# Fitting a nanobody to a DUF3168 protein

The target is a DUF3168 domain-containing protein from Selenomonadaceae. The site is a patch of beta strands flanked by two loops, one carrying a tryptophan and the other rich in aspartates.

The target sequence, which may be one domain of the protein: MSVLSEVYQSLKASADVTSLLAEGRKSIYHGWSKDAGSYPVLIYGIAADVPHITADNREVSHFVTIRIHIVTKNGAFTKLFHAVNAAMVNLGYMRKMCNEVNDDDLRIMICDYTISKKVEE

The starting binder, a 120-residue nanobody: QVQLQESGGGLVQAGGSLRLSCAASGSTSSIKAMGWYRQAPGKEREQVAGINSSGMTMYADSVKGRFTISRDNDTVYLQMNSLKPEDTAVYYCAASFRFYFRRESDIDYWGQGTQVTVSS

Folding the sequences together gives this model.
Amino acid sequence: MSVLSEVYQSLKASADVTSLLAEGRKSIYHGWSKDAGSYPVLIYGIAADVPHITADNREVSHFVTIRIHIVTKNGAFTKLFHAVNAAMVNLGYMRKMCNEVNDDDLRIMICDYTISKKVEE
Amino acid sequence: QVQLQESGGGLVQAGGSLRLSCAASGSTSSIKAMGWYRQAPGKEREQVAGINSSGMTMYADSVKGRFTISRDNDTVYLQMNSLKPEDTAVYYCAASFRFYFRRESDIDYWGQGTQVTVSS
Repeated sequence: MSVLSEVYQSLKASADVTSLLAEGRKSIYHGWSKDAGSYPVLIYGIAADVPHITADNREVSHFVTIRIHIVTKNGAFTKLFHAVNAAMVNLGYMRKMCNEVNDDDLRIMICDYTISKKVEE
Repeated sequence: QVQLQESGGGLVQAGGSLRLSCAASGSTSSIKAMGWYRQAPGKEREQVAGINSSGMTMYADSVKGRFTISRDNDTVYLQMNSLKPEDTAVYYCAASFRFYFRRESDIDYWGQGTQVTVSS
């Protein structure tokens, strides 16, 4: 199962996450969506994939960074942030940063989560 | 005060590839997202792909898995693989002050367009 699929399944499976989203699991998007009409929503994607450990001039593991946007109109992030954070920590991710930005009528929290993954053949 | 210059269009056979480039110049510090729209003859202009300053991307369903958007500073690229005749259109670079552009009214600057023609 791909990294993106694992993230989606974890977020979708969390009732604490989906109960806070405007349309439940349908409000979880890979990449931004022109179709989002109700908030809050989650948008996720890969922000980085870089070497971690090499052996014999060959990469054996890599850091993957997942970026999650928690997108609201009212800026009430606390419960959803904790739910998303718990789901990502349960997958083994470490949170690297979170900050807030505004985009017109949207209030957005951007959080990065990093994990070390083995390179598969 | 922002100029967008497209390049890389042309004629290609079905199944082929093209890479479009769009360089932004001028007062670019306020641009938060860039991307591509396309317009085929007799059709409405449609969104193809986008990338914002946080690296989050968007693709139209019709191009997912075939097209890849990327960014290097103020230049955005669209790698188009497995091209089909229905991809024939004028491709417009777009830039926005918004993090997400979801409709044409979100676009602050447009390029002149570059023709992509895919022959069978």

Numbering runs sequentially along each chain, without an antibody scheme. All structures and effects described here are computed predictions, plausible but untested by experiment.

At the start, the nanobody's second binding loop, CDR2, lies against target W32 and strand residues including R67 and H69. Its third, CDR3, spans the site from target K34 and Y39 to D103 and D104.

## CDR3 and the binder residues around target W32

What happens with R to K at position 102, in CDR3? The mutation is predicted to be strongly beneficial. Like arginine, lysine rests against target K34 and hydrogen bonds to Y39, but it also bonds to the target backbone at A36. Its compact charged tip may fit this loop better. Elsewhere, binder K32 gains a salt bridge to target D103, while binder F99 and Y100 reach target I108 and V71, respectively. K102 is carried forward.

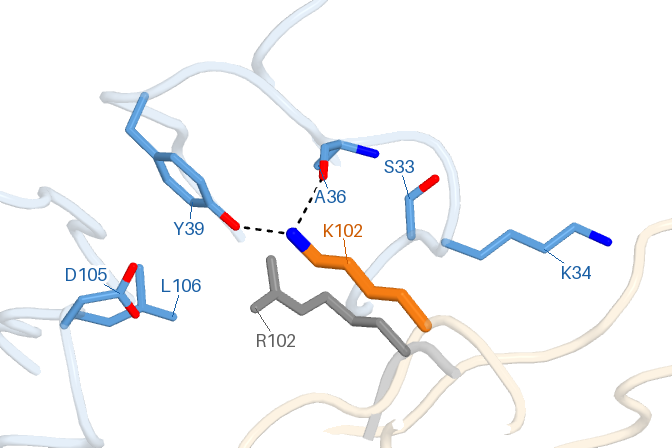
R to K at position 102, with the old side chain gray, the new one orange, and target residues including K34, A36 and Y39 blue. Dashes in these pictures mark polar contacts in a single prediction; only those that persist from model to model count as bonds in the text.

How about A to S at position 33, in CDR1, together with M to V at position 58, in CDR2? The calculation strongly disfavors the pair. Binder M58 lies against target W32 and binder A33 grazes it, but the mutant cannot be placed reliably on the target. Added polarity or a shorter side chain could disturb the tryptophan's surroundings; neither is tested alone.

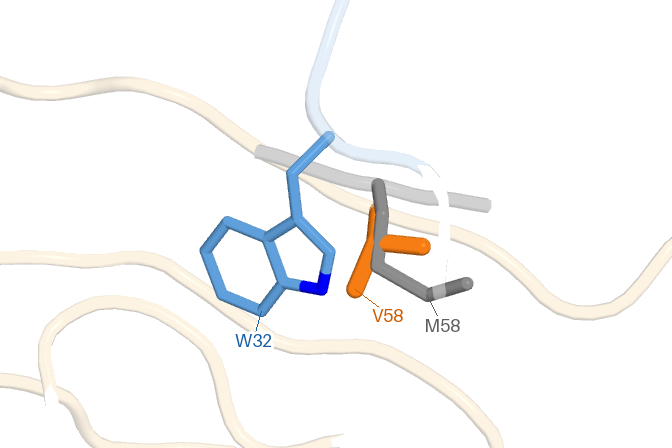
M to V at position 58, beside target W32.

How does F to L at position 99, in CDR3, fare? It is predicted to be strongly deleterious. Leucine keeps the contact and backbone hydrogen bond with target D103 but gives up the ring's contacts with target H69, I108 and I110. Binder Y100 also loses target V71 and L106, and binder M56 loses target G31, suggesting a wider loosening.

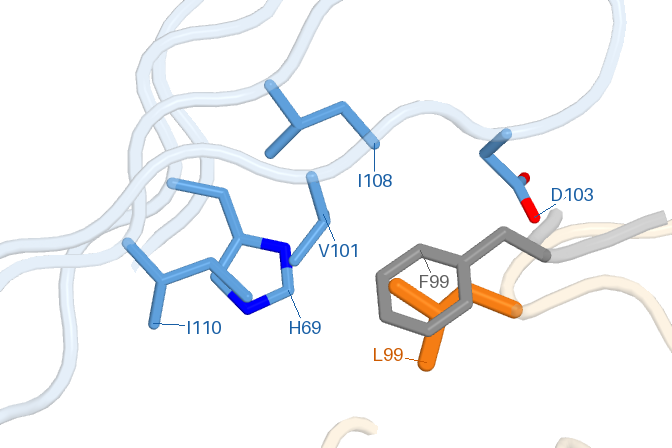
F to L at position 99, with target H69, D103, I108 and I110.

What does N to P at position 52 do to CDR2? This mutant is heavily disfavored. The asparagine sits against target W32, and with proline no dependable binding arrangement emerges. Proline restricts the backbone and removes its amide hydrogen, so it may distort the loop.

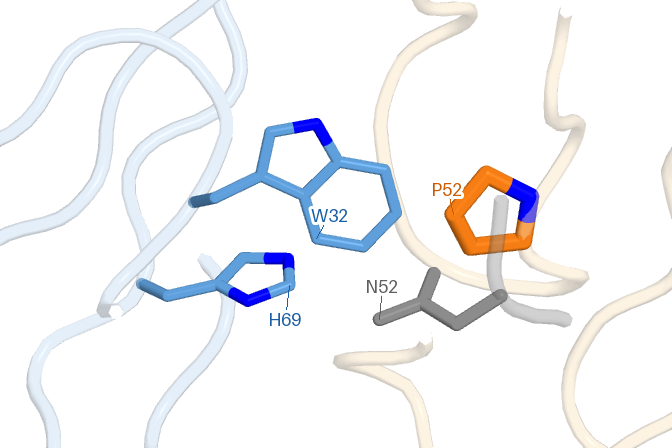
N to P at position 52, near target W32 and H69.

What if F to Y at position 99 comes with K to R at position 102? The combination is predicted to be deleterious. Tyrosine holds on to target D103 but leaves H69, I108 and I110. Arginine trades the bond to target A36 for a salt bridge with D105, and binder K32 loses its bridge to target D103. Undoing the earlier lysine mutation could explain the decline, so tyrosine's own effect is unclear.

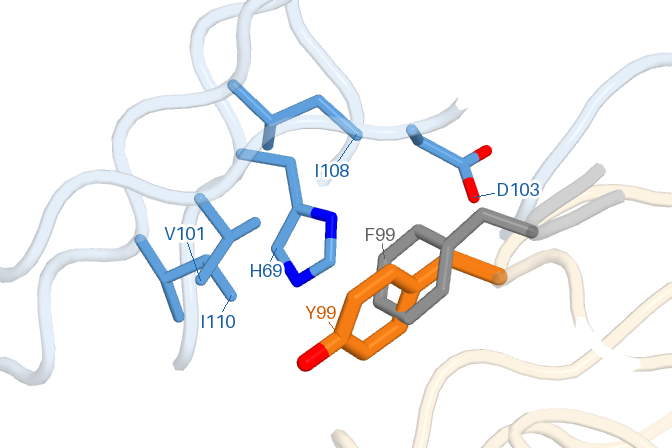
F to Y at position 99, shown with target H69, D103, I108 and I110.

And F to M at position 99? The calculation favors it, and it joins K102 in the best design so far. Methionine keeps only the interactions with target D103, just as leucine does, so its direct contacts do not explain the gain. This time, however, binder M56 and Y100 keep their partners. A flexible, unbranched chain may be easier for the surrounding interface to accommodate.

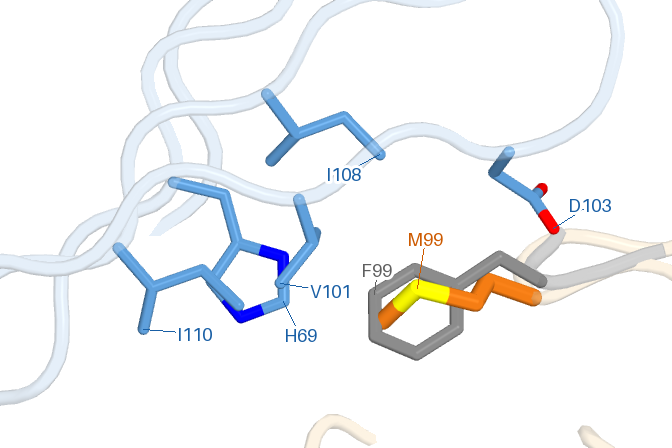
F to M at position 99, among target H69, V101, D103, I108 and I110.

What comes of pairing N to I at position 52 with K to W at position 102? The predicted effect is strongly deleterious. The original residues touch target W32 and the loop from K34 to Y39, respectively, whereas the mutant has no trustworthy placement. Tryptophan probably cannot reproduce lysine's hydrogen bonds, but the branched isoleucine could also be responsible.

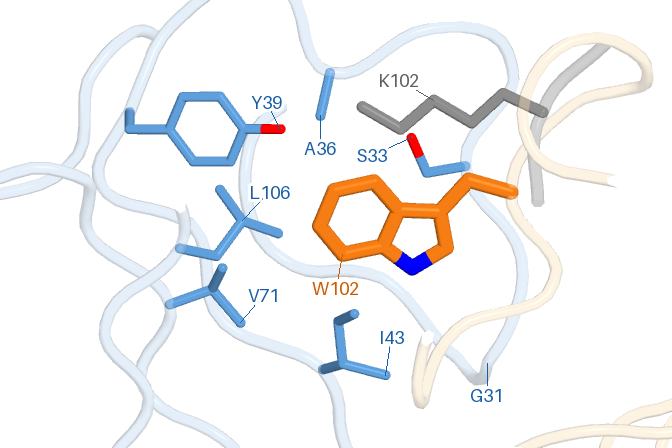
K to W at position 102, with target residues including S33, A36, Y39 and L106.

## CDR2 and the target's strands

How does the design respond to K to Q at position 32, in CDR1, plus S to W at position 54, in CDR2? The calculation comes out firmly against it. Glutamine loses the salt bridge to target D103. Tryptophan spreads over target R67, H69, V101 and I110 but gives up serine's hydrogen bond to H69. The added surface apparently fails to compensate, though the cost cannot be assigned to either mutation.

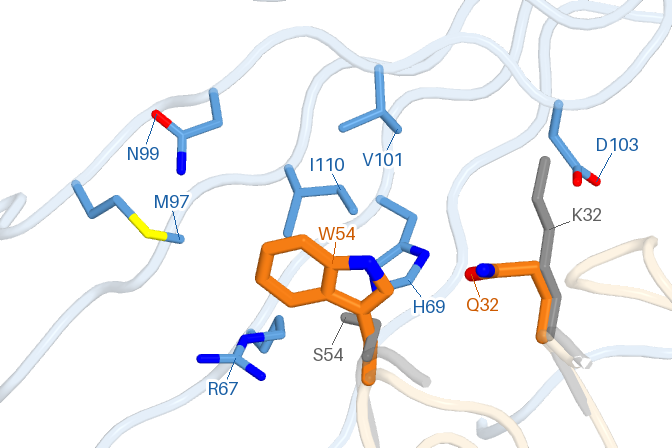
S to W at position 54 and K to Q at position 32, with target residues including R67, H69, D103 and I110.

Does I to L at position 51, in CDR2, make a difference? Yes, it is predicted to be strongly deleterious. Both residues only brush target W32, and binder M56 loses its contact with target G31. That hardly explains so large an effect; perhaps isoleucine's shape supports the loop from within.

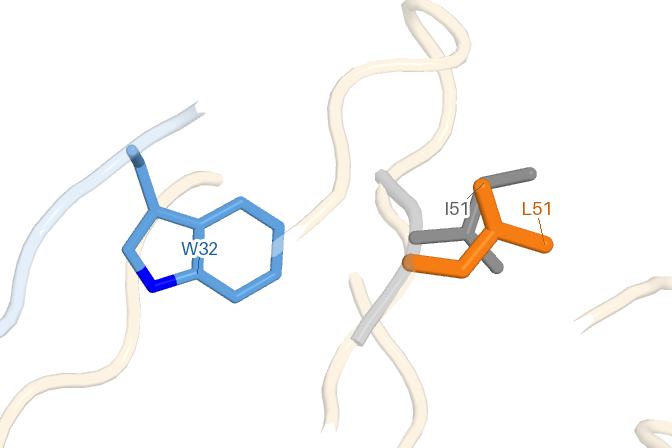
I to L at position 51, near target W32.

What about M to I at position 56, also in CDR2? This is predicted to be neutral, and the best design so far keeps methionine. Isoleucine still meets target G31, R67 and H69 but no longer reaches I43 and Y44, which suggests that methionine's extra reach is dispensable.

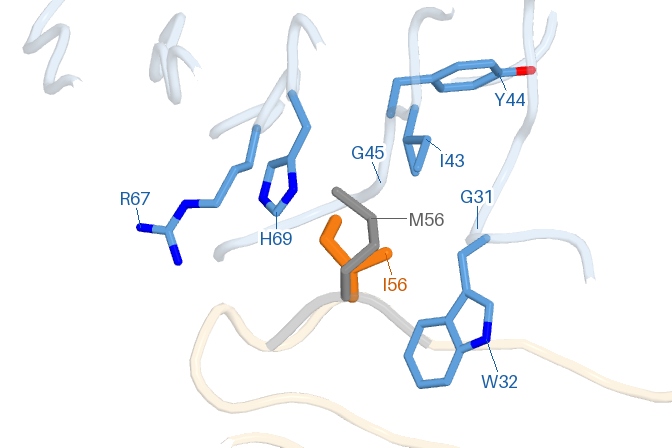
M to I at position 56, with target G31, I43, Y44, R67 and H69.

What if M to I at position 56 is joined by F to I at position 101, in CDR3? Together they are predicted to be beneficial, and both are carried forward. Since I56 alone is neutral, the gain points to I101, either by itself or in combination. It preserves phenylalanine's contact and backbone hydrogen bond with target W32. Meanwhile, binder R98 gains contact with target D104 and a salt bridge to D105, so the smaller residue may let CDR3 settle better.

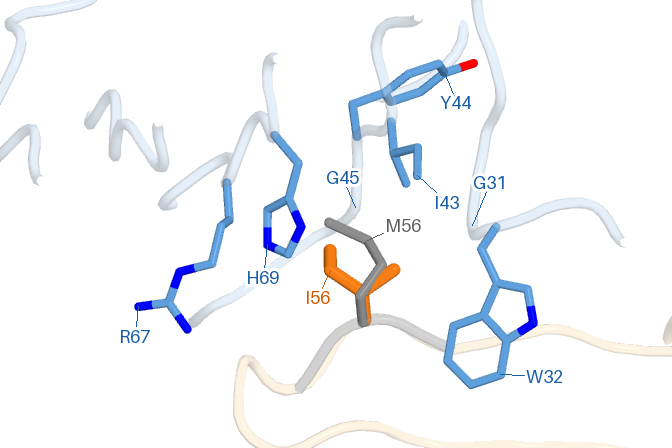
M to I at position 56 in the double mutant, with target residues including G31, W32, R67 and H69.

## Charged and polar positions in CDR2 and CDR3

What follows from D to K at position 108, at the end of CDR3? The charge reversal is favored by the calculation and enters the best design so far. Neither residue makes a lasting contact with the target, so contacts offer no explanation. A more positive binder may suit the target's acidic loop, or the mutation may influence the shape of CDR3.

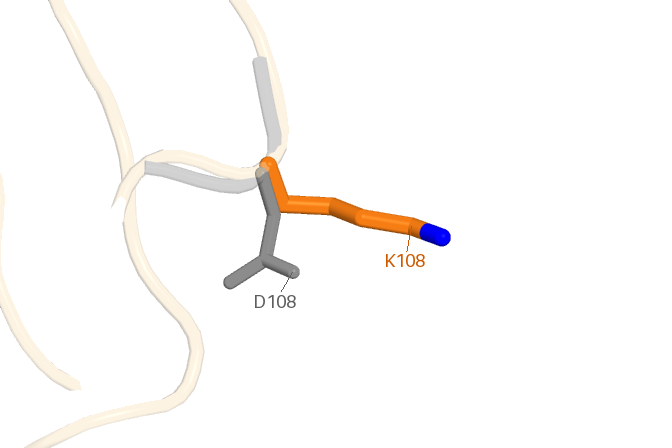
D to K at position 108, with no target residue near enough to be drawn.

How does S to D at position 54 turn out? It is predicted to be deleterious. Aspartate keeps the hydrogen bonds to target R67 and H69, adds a salt bridge to R67 and presses against both residues and target I110. Elsewhere, binder K32 loses a hydrogen bond to the backbone of target N102. That loss, or the cost of stripping water from a charged group, may outweigh the new contacts.

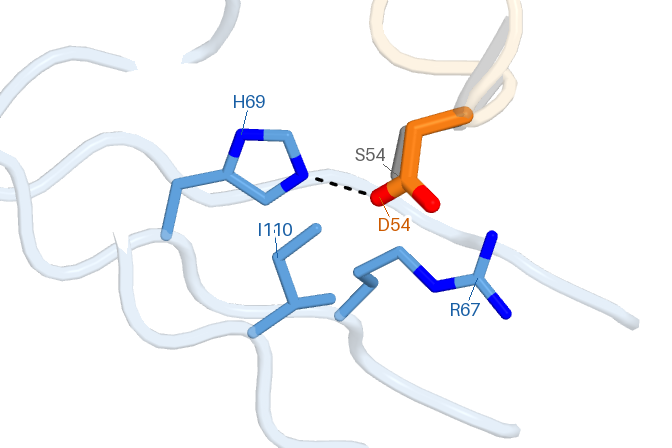
S to D at position 54, beside target R67, H69 and I110.

What is the effect of K to S at position 102? The calculation disfavors it. Serine still touches target K34, but the hydrogen bonds to A36 and Y39 disappear. It is probably too short to reach the partners of lysine's amino group.

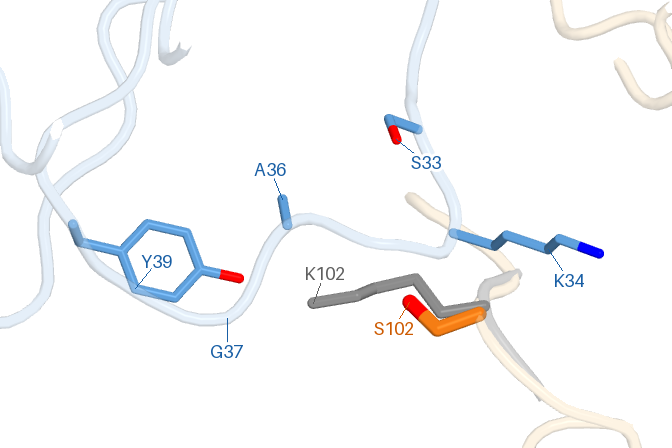
K to S at position 102, with target K34, A36 and Y39.

## The base of CDR2 and the center of CDR3

What happens when G to N at position 50, in CDR2, accompanies F to I at position 97, in CDR3? The mutant is strongly disfavored. Binder G50 only skims target W32, as binder F97 does target D103, yet the model can no longer settle on a complex. Either residue may matter more for loop shape than for direct contact.

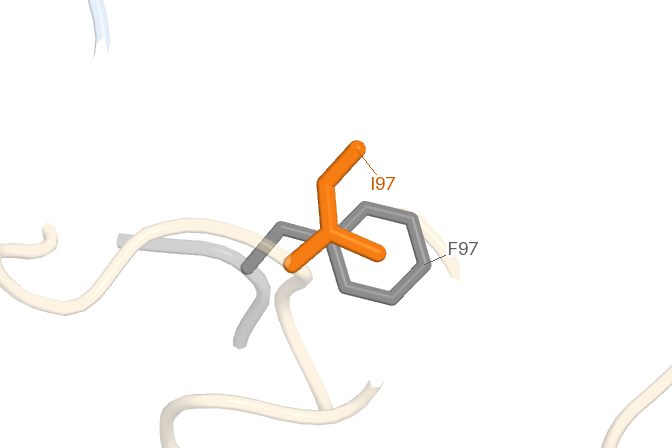
F to I at position 97, with no target residue close enough to appear.

And G to V at position 50, on its own? The prediction is again strongly deleterious, and the binder's placement is uncertain. Here the effect belongs to position 50. Glycine's lack of a side chain may leave room beside target W32 or permit a particular backbone shape, and either would also fit the result with asparagine.

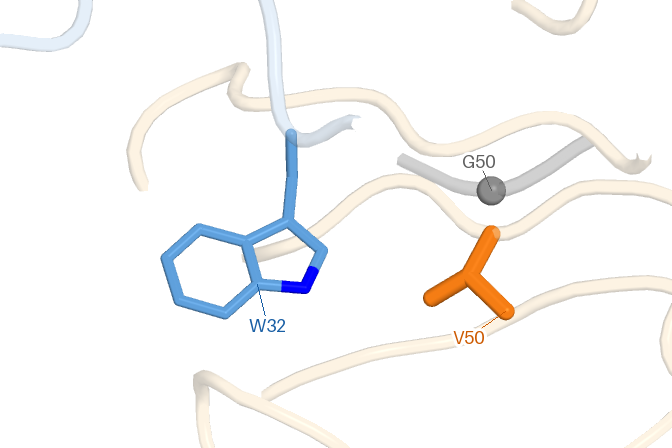
G to V at position 50, next to target W32.

What does Y to F at position 100, in CDR3, bring? Removing the hydroxyl is strongly disfavored by the calculation. The ring stays against target W32, I43, H69 and I108, but the hydrogen bond to H69 goes, along with contacts to target V71 and L106. Binder I56 also parts from target R67. The hydroxyl likely both satisfies the histidine and positions the ring.

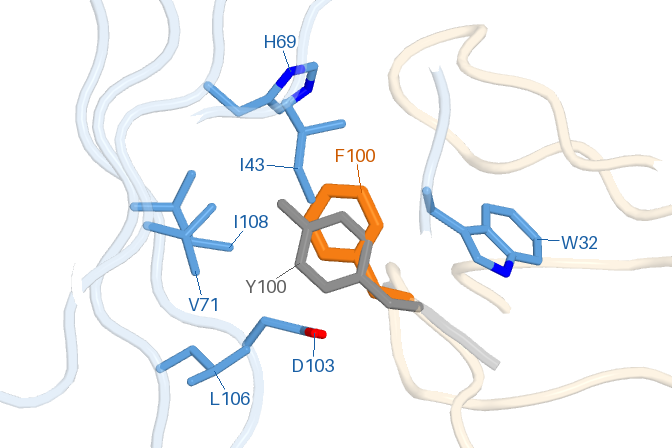
Y to F at position 100, among target W32, I43, H69, V71, L106 and I108.

How does R to L at position 98, in CDR3, compare? It is predicted to be highly deleterious. Arginine forms salt bridges with target D103, D104 and D105, while leucine merely lies against D103 and D104. Binder K32 also loses its links to target N102 and D103. New interactions, including a bridge from binder K102 to target D105, do not make up the difference, suggesting that this acidic patch calls for a positive charge at binder position 98.

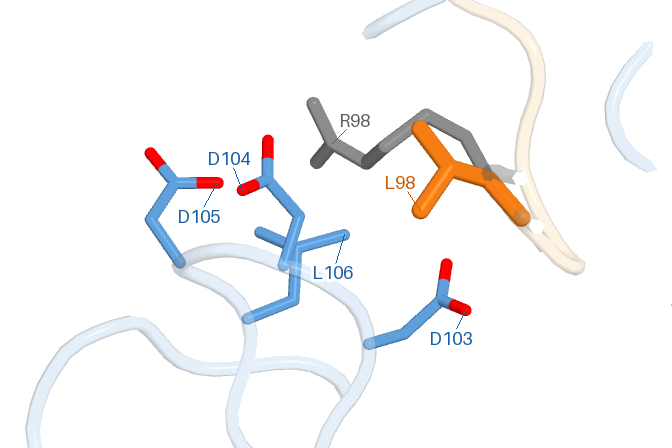
R to L at position 98, with target D103, D104, D105 and L106.

## The whole interface

The best design overall carries M to I at position 56, F to M at position 99, F to I at position 101, R to K at position 102 and D to K at position 108. The calculation strongly favors it over the start and places its interface with confidence.

Its sequence: QVQLQESGGGLVQAGGSLRLSCAASGSTSSIKAMGWYRQAPGKEREQVAGINSSGITMYADSVKGRFTISRDNDTVYLQMNSLKPEDTAVYYCAASFRMYIKRESDIKYWGQGTQVTVSS

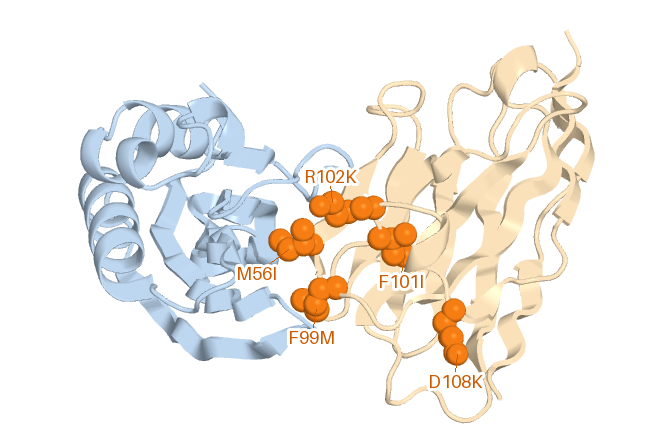
The final complex, with the target pale blue, the binder pale orange and the side chains that differ from the start as orange spheres.

On the target's strands, the predictions favor a tyrosine at binder position 100, with its ring among hydrophobic residues and its hydroxyl bonded to target H69. Nearby they favor a small, neutral serine at binder position 54 and accept either isoleucine or methionine at 56.

Around target W32, the favored design combines backbone hydrogen bonds from binder T57 and I101 with close contact from binder N52, M58 and I101, while keeping G50 and I51 intact. Lysine is the preferred residue tried at binder position 102, where it reaches target A36 and Y39.

Toward the acidic loop, the predictions favor positive charge from binder R98 and probably K32, with a flexible methionine at 99. Away from direct contact, they also prefer lysine to aspartate at binder position 108.

They argue against adding a side chain at binder position 50, placing proline at 52 or leucine at 51 or 99, and removing the hydroxyl at 100 or the charge at 98. Extra contacts alone are a poor guide: both mutants with a larger residue at position 54 touch more of the target there, and both are disfavored.